Q: The target is RNA polymerase subunit sigma-24 from Actinomycetes, possibly a single domain of it: MAGLDELVRAAQRGDALAMQELLGLLTPYVGRLCGPIALDDGPDAAQEALIAIFRNLPRLAEPAAVFGWARAIAVREAVRVAKRSRRAVPAELAEVPAAGDPELAVDIRDVLDRLSPEHRAVLVLRDIEGLDEQTAGEVLRVPAGTVKSRLSRARKSFRKEWSR

The starting minibinder is: MSKKEKKERDKYIKRLEKFEKKIKKALKKAKEEGDEEELEHLADTYQHVELALKIFLGQPEDEEEEEEEEEEEE

The two are predicted to dock like this:
């Protein structure tokens, strides 16, 4: 393909190989966003996000914005899926990684699970993706001031739950 | 954040950094062995460790109720 813009345009025109290639490029990024927000439901959330991306791609006005546009869909789908689901115990996380510090891995997951999906989403957007408050607010469909206060509460909640 | 809480945070940061190193090594080994399921679990764990590190490393010292951290050497 001659570039990302042309790949997106070809996919928008219905080119099945272009769509497959585009979704292949987006899949790792979508998965990386959905995992920490939806936790055990991360794979389901990523799949639903990719379906939404597929269905709504013709509405994307600027092909160059496809990754940021996909991020917004992925984060919103991950929050929706996480709110719909209850964490199953013992869910799909029946085993811990063999390497390193499995007690710490469990502790981190337990702390993240105790946060709301909205708190996990703002942490991902601000602390992992590095988005400013205005851009994160556009993704979450809340005012920038709400992003600021939510981030502060999310970080405080994480540290508080960690100390239990 | 109290002085006790700051010291405990620093201990967790060091523990998380050590864990991150071990996860990276384990990812390399799992890749060499072709263990797709282990690769997936390690990648998920790595992502959670990265988030925790960002939260603890990104915390302003004065964000919550400001405690001056003083280093006393003996």

All structures and binding effects here are model predictions, not experimental findings.

How does the binder fare with p.Glu38Asp/p.Leu51Arg?

A: It ranks far lower than the start, which remains the running best. Both swaps are in the binder's second helix, where Glu38 only grazes target Pro97 but Leu51 nestles among target Leu112, Leu123 and Ile128. The mutant has no reliable predicted placement. A charge in that hydrophobic patch is the likelier problem, though the swaps are not separated.

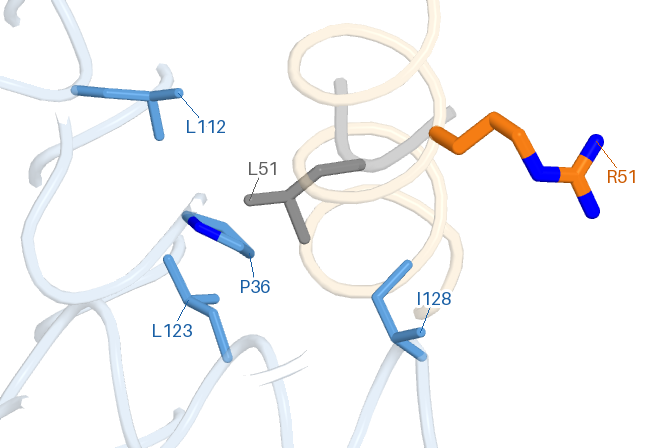
The p.Leu51Arg swap is overlaid on the earlier pose, with the old side chain gray, the new one orange, and target Pro36, Leu112, Leu123 and Ile128 blue. Here and below, any dashes link polar atoms that lie close in one sampled model; the text goes by what most predictions agree on, which may be fewer bonds.

Q: What about p.His48Trp/p.Leu51Lys?

A: The predicted effect is strongly negative, so neither swap stays. Binder His48, about a helical turn from Leu51, lies against target Arg109 and Leu112. Tryptophan adds bulk there, while lysine brings a charge to the hydrophobic patch. Either could explain why the mutant cannot be placed with confidence.

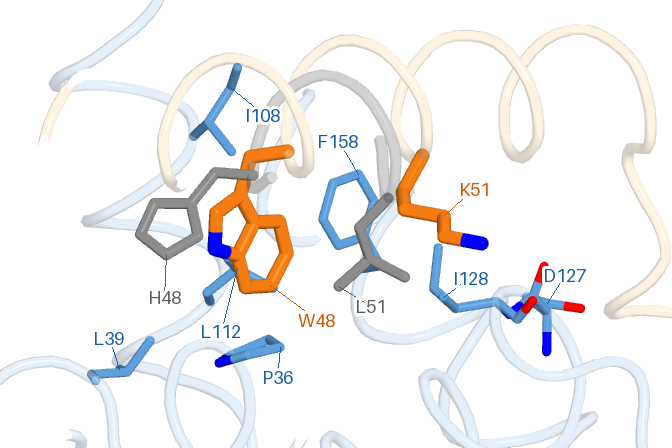
The p.His48Trp/p.Leu51Lys swaps are overlaid on the earlier pose near target Ile108, Leu112, Asp127 and Ile128.

Q: And p.Leu51Phe alone?

A: That mutant ranks lower and is dropped. Its position on the target is uncertain. Phenylalanine is hydrophobic like leucine, so the result suggests that shape also matters: a broad, rigid ring may fit poorly among target Leu112, Leu123 and Ile128.

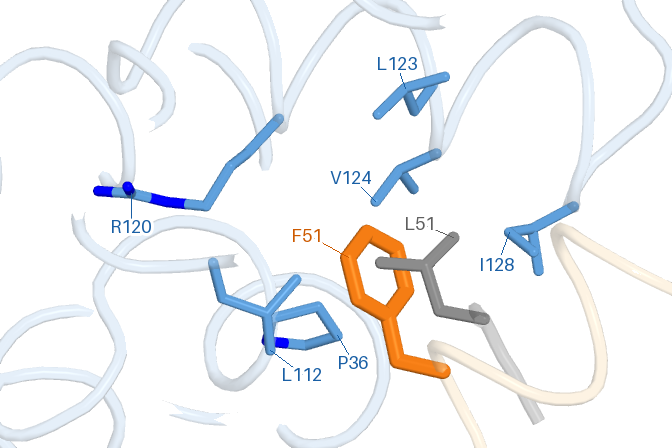
The p.Leu51Phe swap is shown with target Leu112, Leu123, Val124 and Ile128.

Q: What does p.Ala52Ile do?

A: It ranks far lower, leaving the running best unchanged. In the binder's second helix, the methyl group of Ala52 meets target Ile108 and Phe158. No dependable complex emerges with isoleucine, probably because the surfaces approach too closely here to admit a larger, branched side chain.

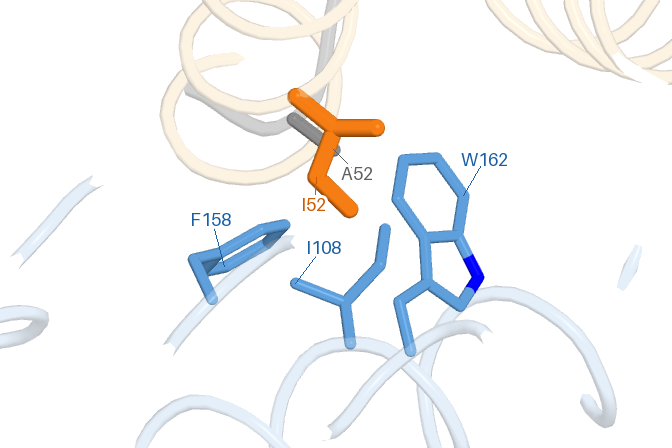
The p.Ala52Ile swap appears beside target Ile108, Phe158 and Trp162.

Q: How does p.Leu16Phe compare?

A: It ranks higher and becomes the running best. Leu16, in the binder's first helix, touches target Leu104 and Ile108. Phenylalanine keeps both and also reaches target Trp162. The gain plausibly comes from covering more hydrophobic surface and bringing two aromatic side chains together.

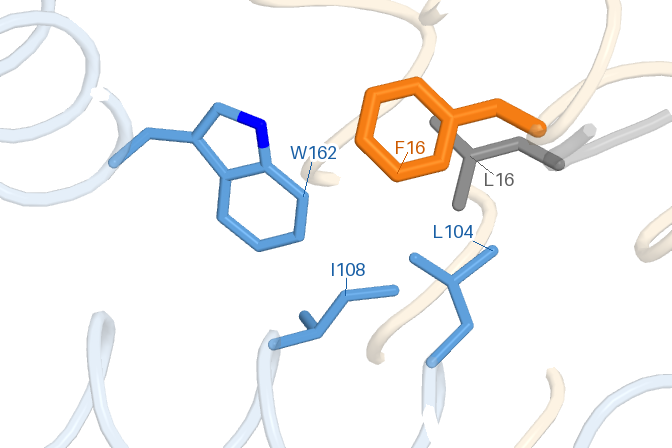
The p.Leu16Phe swap is shown with target Leu104, Ile108 and Trp162.

Q: What happens with p.Glu67Val/p.Glu70Lys?

A: The predicted effect is negative, and both glutamates stay. These positions lie in the binder's acidic third helix and make no lasting contact with the target before or after the swaps. The binder becomes less negatively charged, but the contacts do not explain the result.

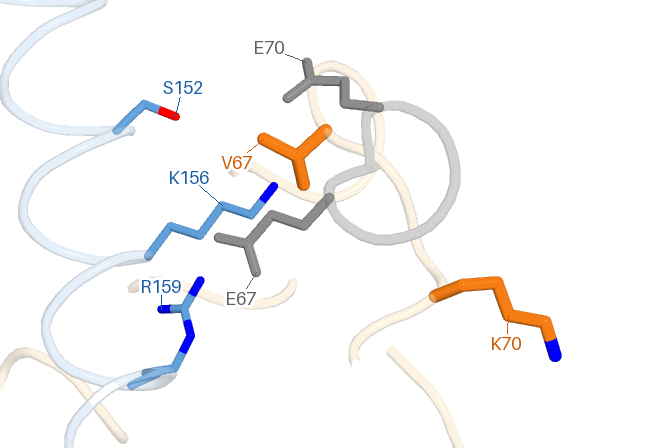
The p.Glu67Val/p.Glu70Lys swaps are drawn with target Ser152, Lys156 and Arg159.

Q: And p.Ile55Ser?

A: This mutant ranks higher, so Ser55 joins Phe16 in the running best. Late in the binder's second helix, Ile55 rests against target Leu123, Arg155 and Phe158. Serine gives up Leu123, keeps the other two and gains a hydrogen bond from its backbone to target Arg159. Since that bond does not use the hydroxyl, the benefit may come from a smaller side chain letting the helix settle closer.

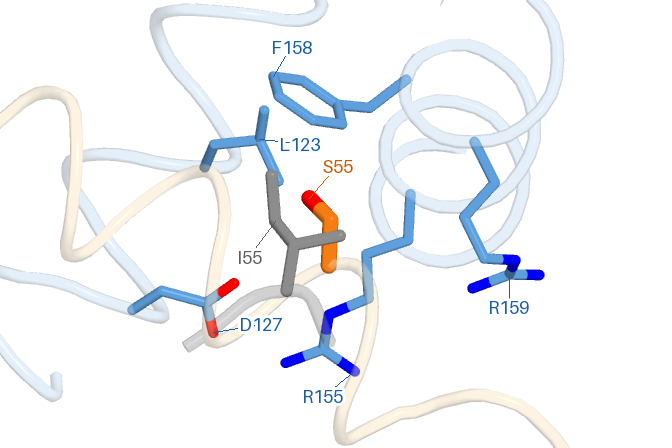
The p.Ile55Ser swap appears with target Leu123, Arg155, Phe158 and Arg159.

Q: Where does p.Leu51Met/p.Phe56Glu rank?

A: Far lower than the running best, so it is discarded. Binder Leu51 by now touches target Val124 as well as its original partners, while binder Phe56 lies against target Phe158, Arg159 and Trp162. The mutant's arrangement is unresolved. Trading a ring for a carboxylate beside two aromatics looks costlier than introducing a flexible methionine, but both may contribute.

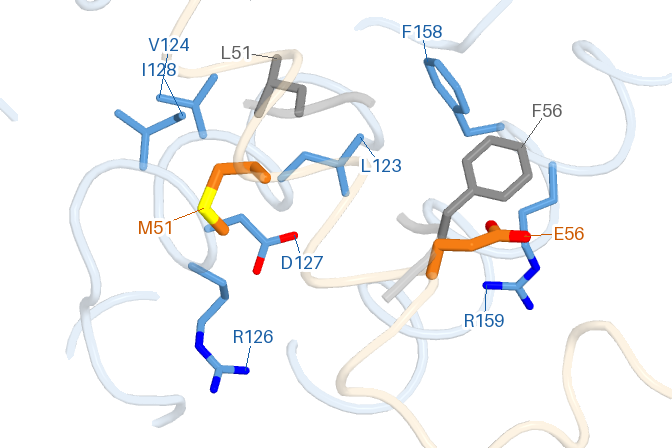
The p.Leu51Met/p.Phe56Glu swaps are overlaid on the earlier pose near target Leu123, Val124, Ile128, Phe158 and Arg159.

Q: What is the effect of p.Gln47Ile?

A: The predicted effect is negative, and glutamine stays. From the binder's second helix, Gln47 touches target Arg32 and Pro36 and hydrogen-bonds to the Arg32 backbone. Isoleucine keeps both neighbours and adds target Ile128, but its side chain cannot form the bond. In this design, the extra packing apparently fails to compensate.

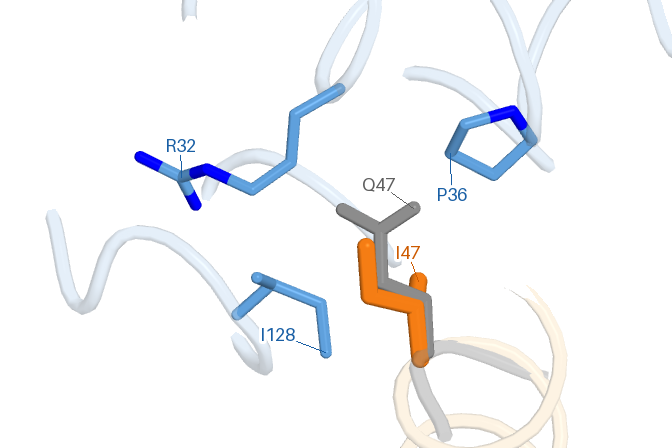
The p.Gln47Ile swap is shown with target Arg32, Pro36 and Ile128.

Q: How about p.Gly58Lys?

A: It ranks far lower and is not kept. Gly58, at the end of the binder's second helix, just brushes target Arg159, and the mutant has no trustworthy placement. Lysine may crowd or repel that arginine. Glycine also allows backbone angles at helix ends that other residues adopt less easily.

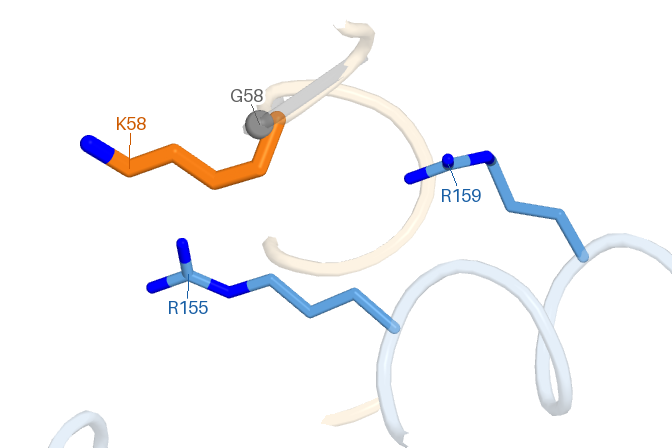
The p.Gly58Lys swap is overlaid on the earlier pose beside target Arg155 and Arg159.

Q: What comes of p.Gln47Asp/p.Leu51Ser?

A: The predicted effect is strongly negative, so the running best stands. The new contacts cannot be read reliably. Aspartate lacks the amide that lets binder Gln47 donate a hydrogen bond to the target Arg32 backbone, and serine would cover little of the patch around target Leu123 and Ile128. Either loss could matter.

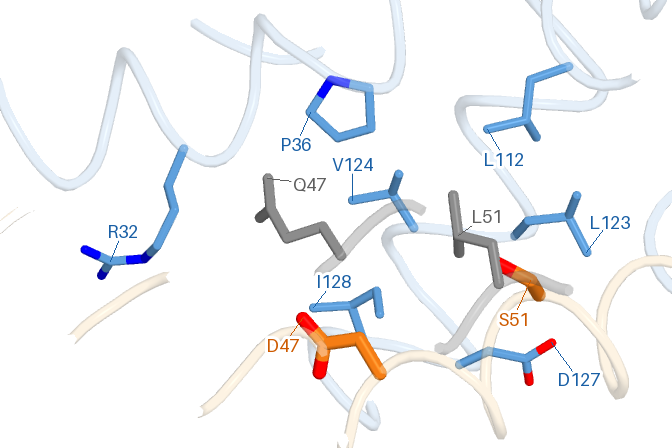
The p.Gln47Asp/p.Leu51Ser swaps are overlaid on the earlier pose near target Arg32, Pro36, Leu112, Leu123 and Ile128.

Q: And p.Ser55Tyr/p.Phe56Met?

A: This pair ranks far lower and is dropped. No convincing complex is predicted. Tyrosine puts a large ring where binder Ser55 sits close to target Arg155, Phe158 and Arg159, while methionine removes the ring facing target Phe158 and Trp162. Crowding and lost aromatic packing are both plausible causes.

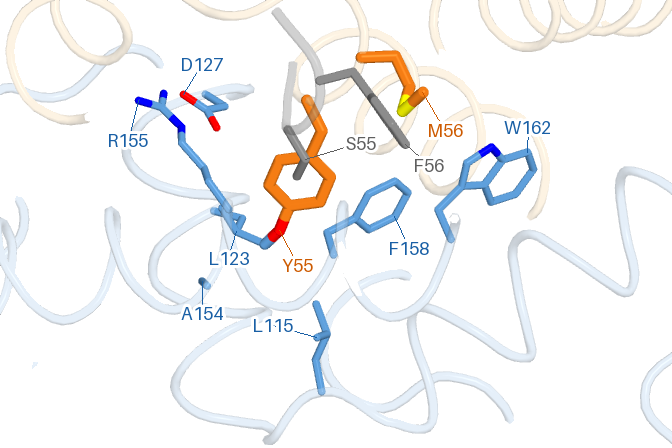
The p.Ser55Tyr/p.Phe56Met swaps appear with target Leu123, Arg155, Phe158 and Trp162.

Q: How does p.Leu42Trp/p.Glu50Ile fare?

A: It ranks lower, and neither of these second-helix swaps is kept. Binder position 42 moves from target Pro97 to Ala99, while position 50 stays against target Ile128. Binder His41 and Thr45 lose their contacts with target Glu95 and Pro97, respectively, suggesting that tryptophan's bulk disturbs the fit along this target loop.

There are apparent gains too. Binder Glu37 escapes the like charge of target Glu95, the binder's Gly58 backbone bonds to target Arg159, and binder Pro60 meets target Lys156 and Arg159. They seem insufficient to offset the losses.

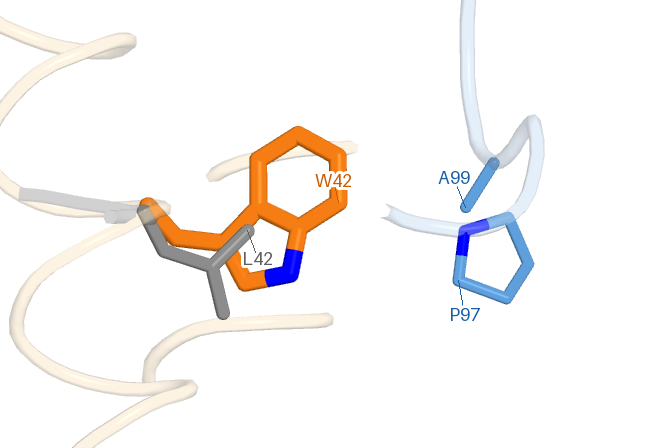
The p.Leu42Trp swap is shown with target Pro97 and Ala99.

Q: What about p.Tyr12Ile/p.Leu51Ile?

A: The predicted effect is positive, and both swaps enter the running best. In the binder's first helix, Ile12 keeps tyrosine's contact with target Trp162. Binder Ile51 holds target Leu123 and Ile128 but releases Leu112 and Val124. Elsewhere, binder Phe19 gains target Ile108, and binder His41 gains target Pro97.

Isoleucine preserves leucine's size and hydrophobicity with different branching, which may help the binder seat differently. Neither swap can be credited alone.

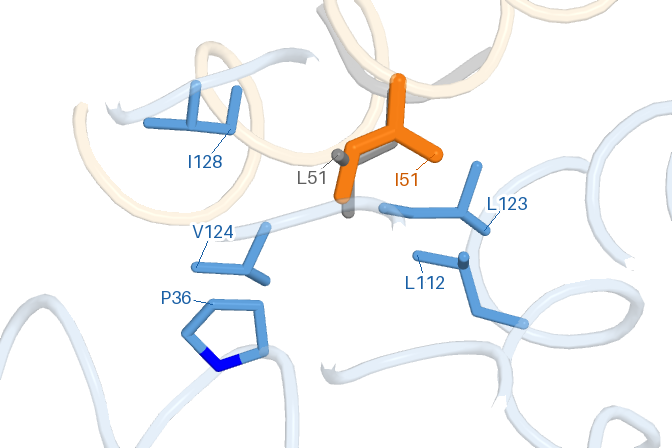
The p.Leu51Ile swap appears among target Leu112, Leu123, Val124 and Ile128.

Q: What does p.Gln47Ile do in this background?

A: It ranks about level with the running best, which keeps glutamine. Binder Gln47 here bonds to the target Arg32 backbone and touches Pro36, whereas isoleucine lies against target Arg32, Pro36 and Ile128. Much the same trade was unfavorable earlier, so the value of that hydrogen bond seems to depend on the surrounding interface.

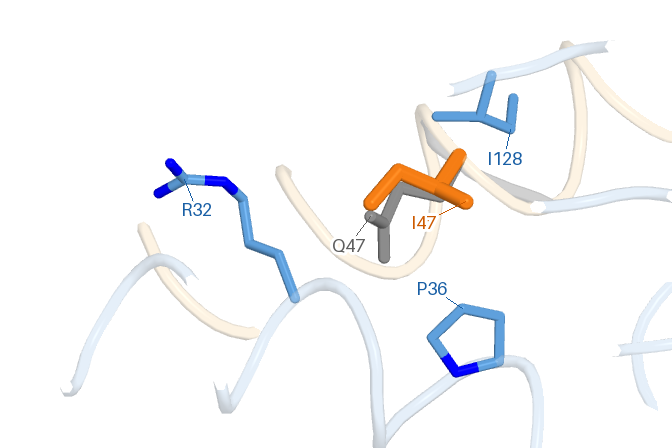
The p.Gln47Ile swap is drawn beside target Arg32, Pro36 and Ile128.

Q: And p.His41Phe/p.Phe56Ile?

A: That mutant ranks far lower and is set aside. In the binder's second helix, Phe41 keeps histidine's packing against target Glu95 and Pro97 and adds Val96, but loses a hydrogen bond to Glu95. Binder Ile56 retains only target Phe158, losing Arg159 and Trp162. Binder Phe19 and Val49 also leave target Ile108, and binder Gln47 leaves target Pro36.

The shorter reach of isoleucine may loosen the wider interface, although the lost hydrogen bond could share the blame.

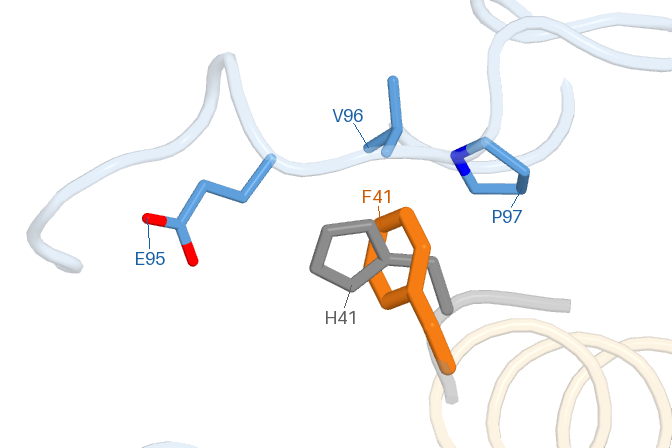
The p.His41Phe swap is shown with target Glu95, Val96 and Pro97.

Q: How does p.Ala26Trp/p.Ala52Phe turn out?

A: Its predicted effect is strongly negative, so both alanines remain. Ala26, in the binder's first helix, only skims target Ala99, while binder Ala52 sits against target Ile108 and Phe158. The mutant cannot be positioned reliably. Crowding at position 52 would agree with the earlier isoleucine result, though the tryptophan may also interfere.

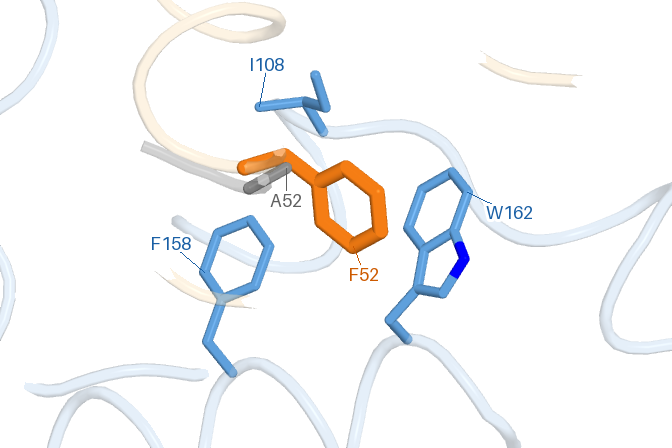
The p.Ala52Phe swap appears with target Ile108, Phe158 and Trp162.

Q: What happens with p.Arg15Lys/p.Ala43Lys?

A: It ranks higher and becomes the running best. In the binder's first helix, Lys15 stays against target Leu104 but loses arginine's salt bridge to target Asp101. In the second, Lys43 just reaches target Arg32, whereas alanine had no persistent contact.

Binder Glu38 gains target Ala98, and binder His41 hydrogen-bonds to the target Val96 backbone. Meanwhile, binder Phe16 loses target Leu104, and binder Phe19 and Lys22 lose target Gly100. A better fit along the target loop may be responsible, but the swapped residues' own contacts do not explain the gain.

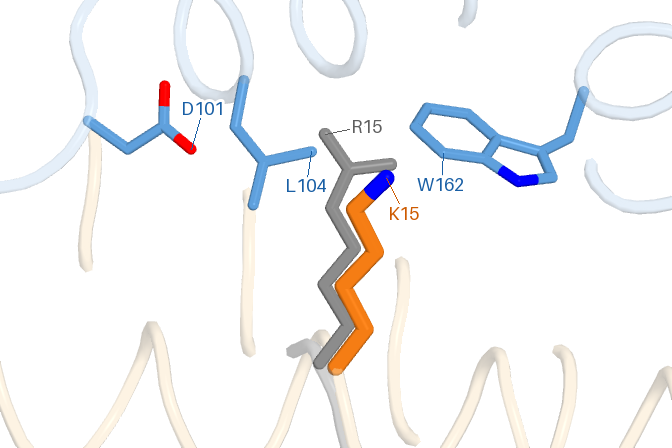
The p.Arg15Lys swap is shown with target Asp101, Leu104 and Trp162.

Q: And p.His41Lys/p.Gln59Thr?

A: The predicted effect is roughly neutral, and the running best is unchanged. Binder Lys41 still lies along target Glu95, Val96 and Pro97, with its hydrogen bond moving from the backbone of target Val96 to that of Ala94. In a binder loop, Thr59 loses glutamine's contact with target Arg159, while binder Lys22 regains target Gly100. These changes may be individually small or may cancel.

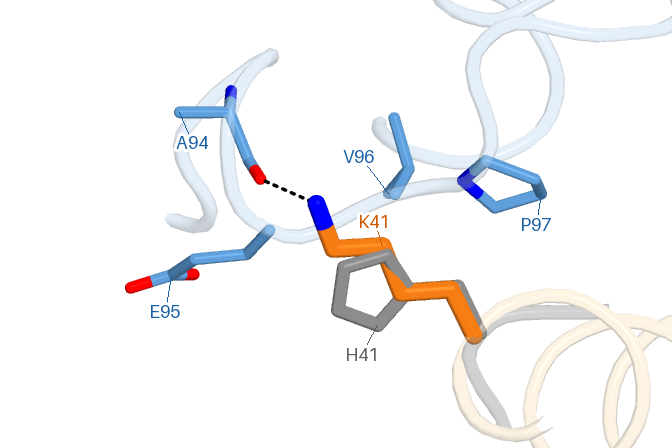
The p.His41Lys swap appears beside target Ala94, Glu95, Val96 and Pro97.

Q: Which design is best overall?

A: The one carrying p.Tyr12Ile/p.Arg15Lys/p.Leu16Phe/p.Ala43Lys/p.Leu51Ile/p.Ile55Ser. It ranks far higher than the start, and its interface is predicted with confidence. Its sequence is: MSKKEKKERDKIIKKFEKFEKKIKKALKKAKEEGDEEELEHLKDTYQHVEIALKSFLGQPEDEEEEEEEEEEEE

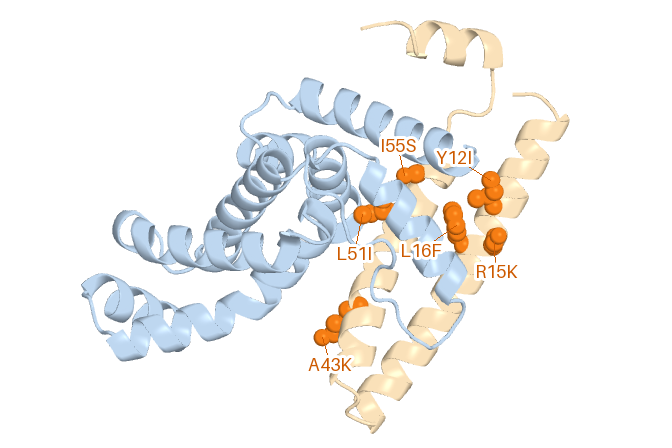
The whole final complex is shown with the target pale blue, the binder pale orange and the side chains that differ from the start as orange spheres.

Q: What does this target want from a binder?

A: The predictions favor hydrophobic side chains of closely matched size against the target's helices. On the binder's first helix, Ile12, Phe16 and Phe19 together cover target Leu104, Ile108 and Trp162, with phenylalanine preferred over leucine at 16. On the second, they favor isoleucine or leucine at 51 against target Leu123 and Ile128, and small residues at 52 and 55 beside target Phe158. Binder Phe56 appears to need its ring to span target Phe158, Arg159 and Trp162, though every swap there comes paired with another.

Around that core, the modelled interface is more polar. Binder Glu38 and His41 hydrogen-bond to the backbone of the target loop from Val96 to Ala99, and binder Lys54 to that of target Asp127. Binder Glu40, Asp44 and Gln47 engage target Arg32, while binder Glu74 pairs with target Arg153.

The predictions argue against bulk at binder position 52, a ring at 51, lysine at 58 and replacing Glu67 and Glu70 together with valine and lysine. With less certainty, because the evidence comes from paired swaps, they also disfavor charged or small polar residues at 51 and large rings at 42 and 55.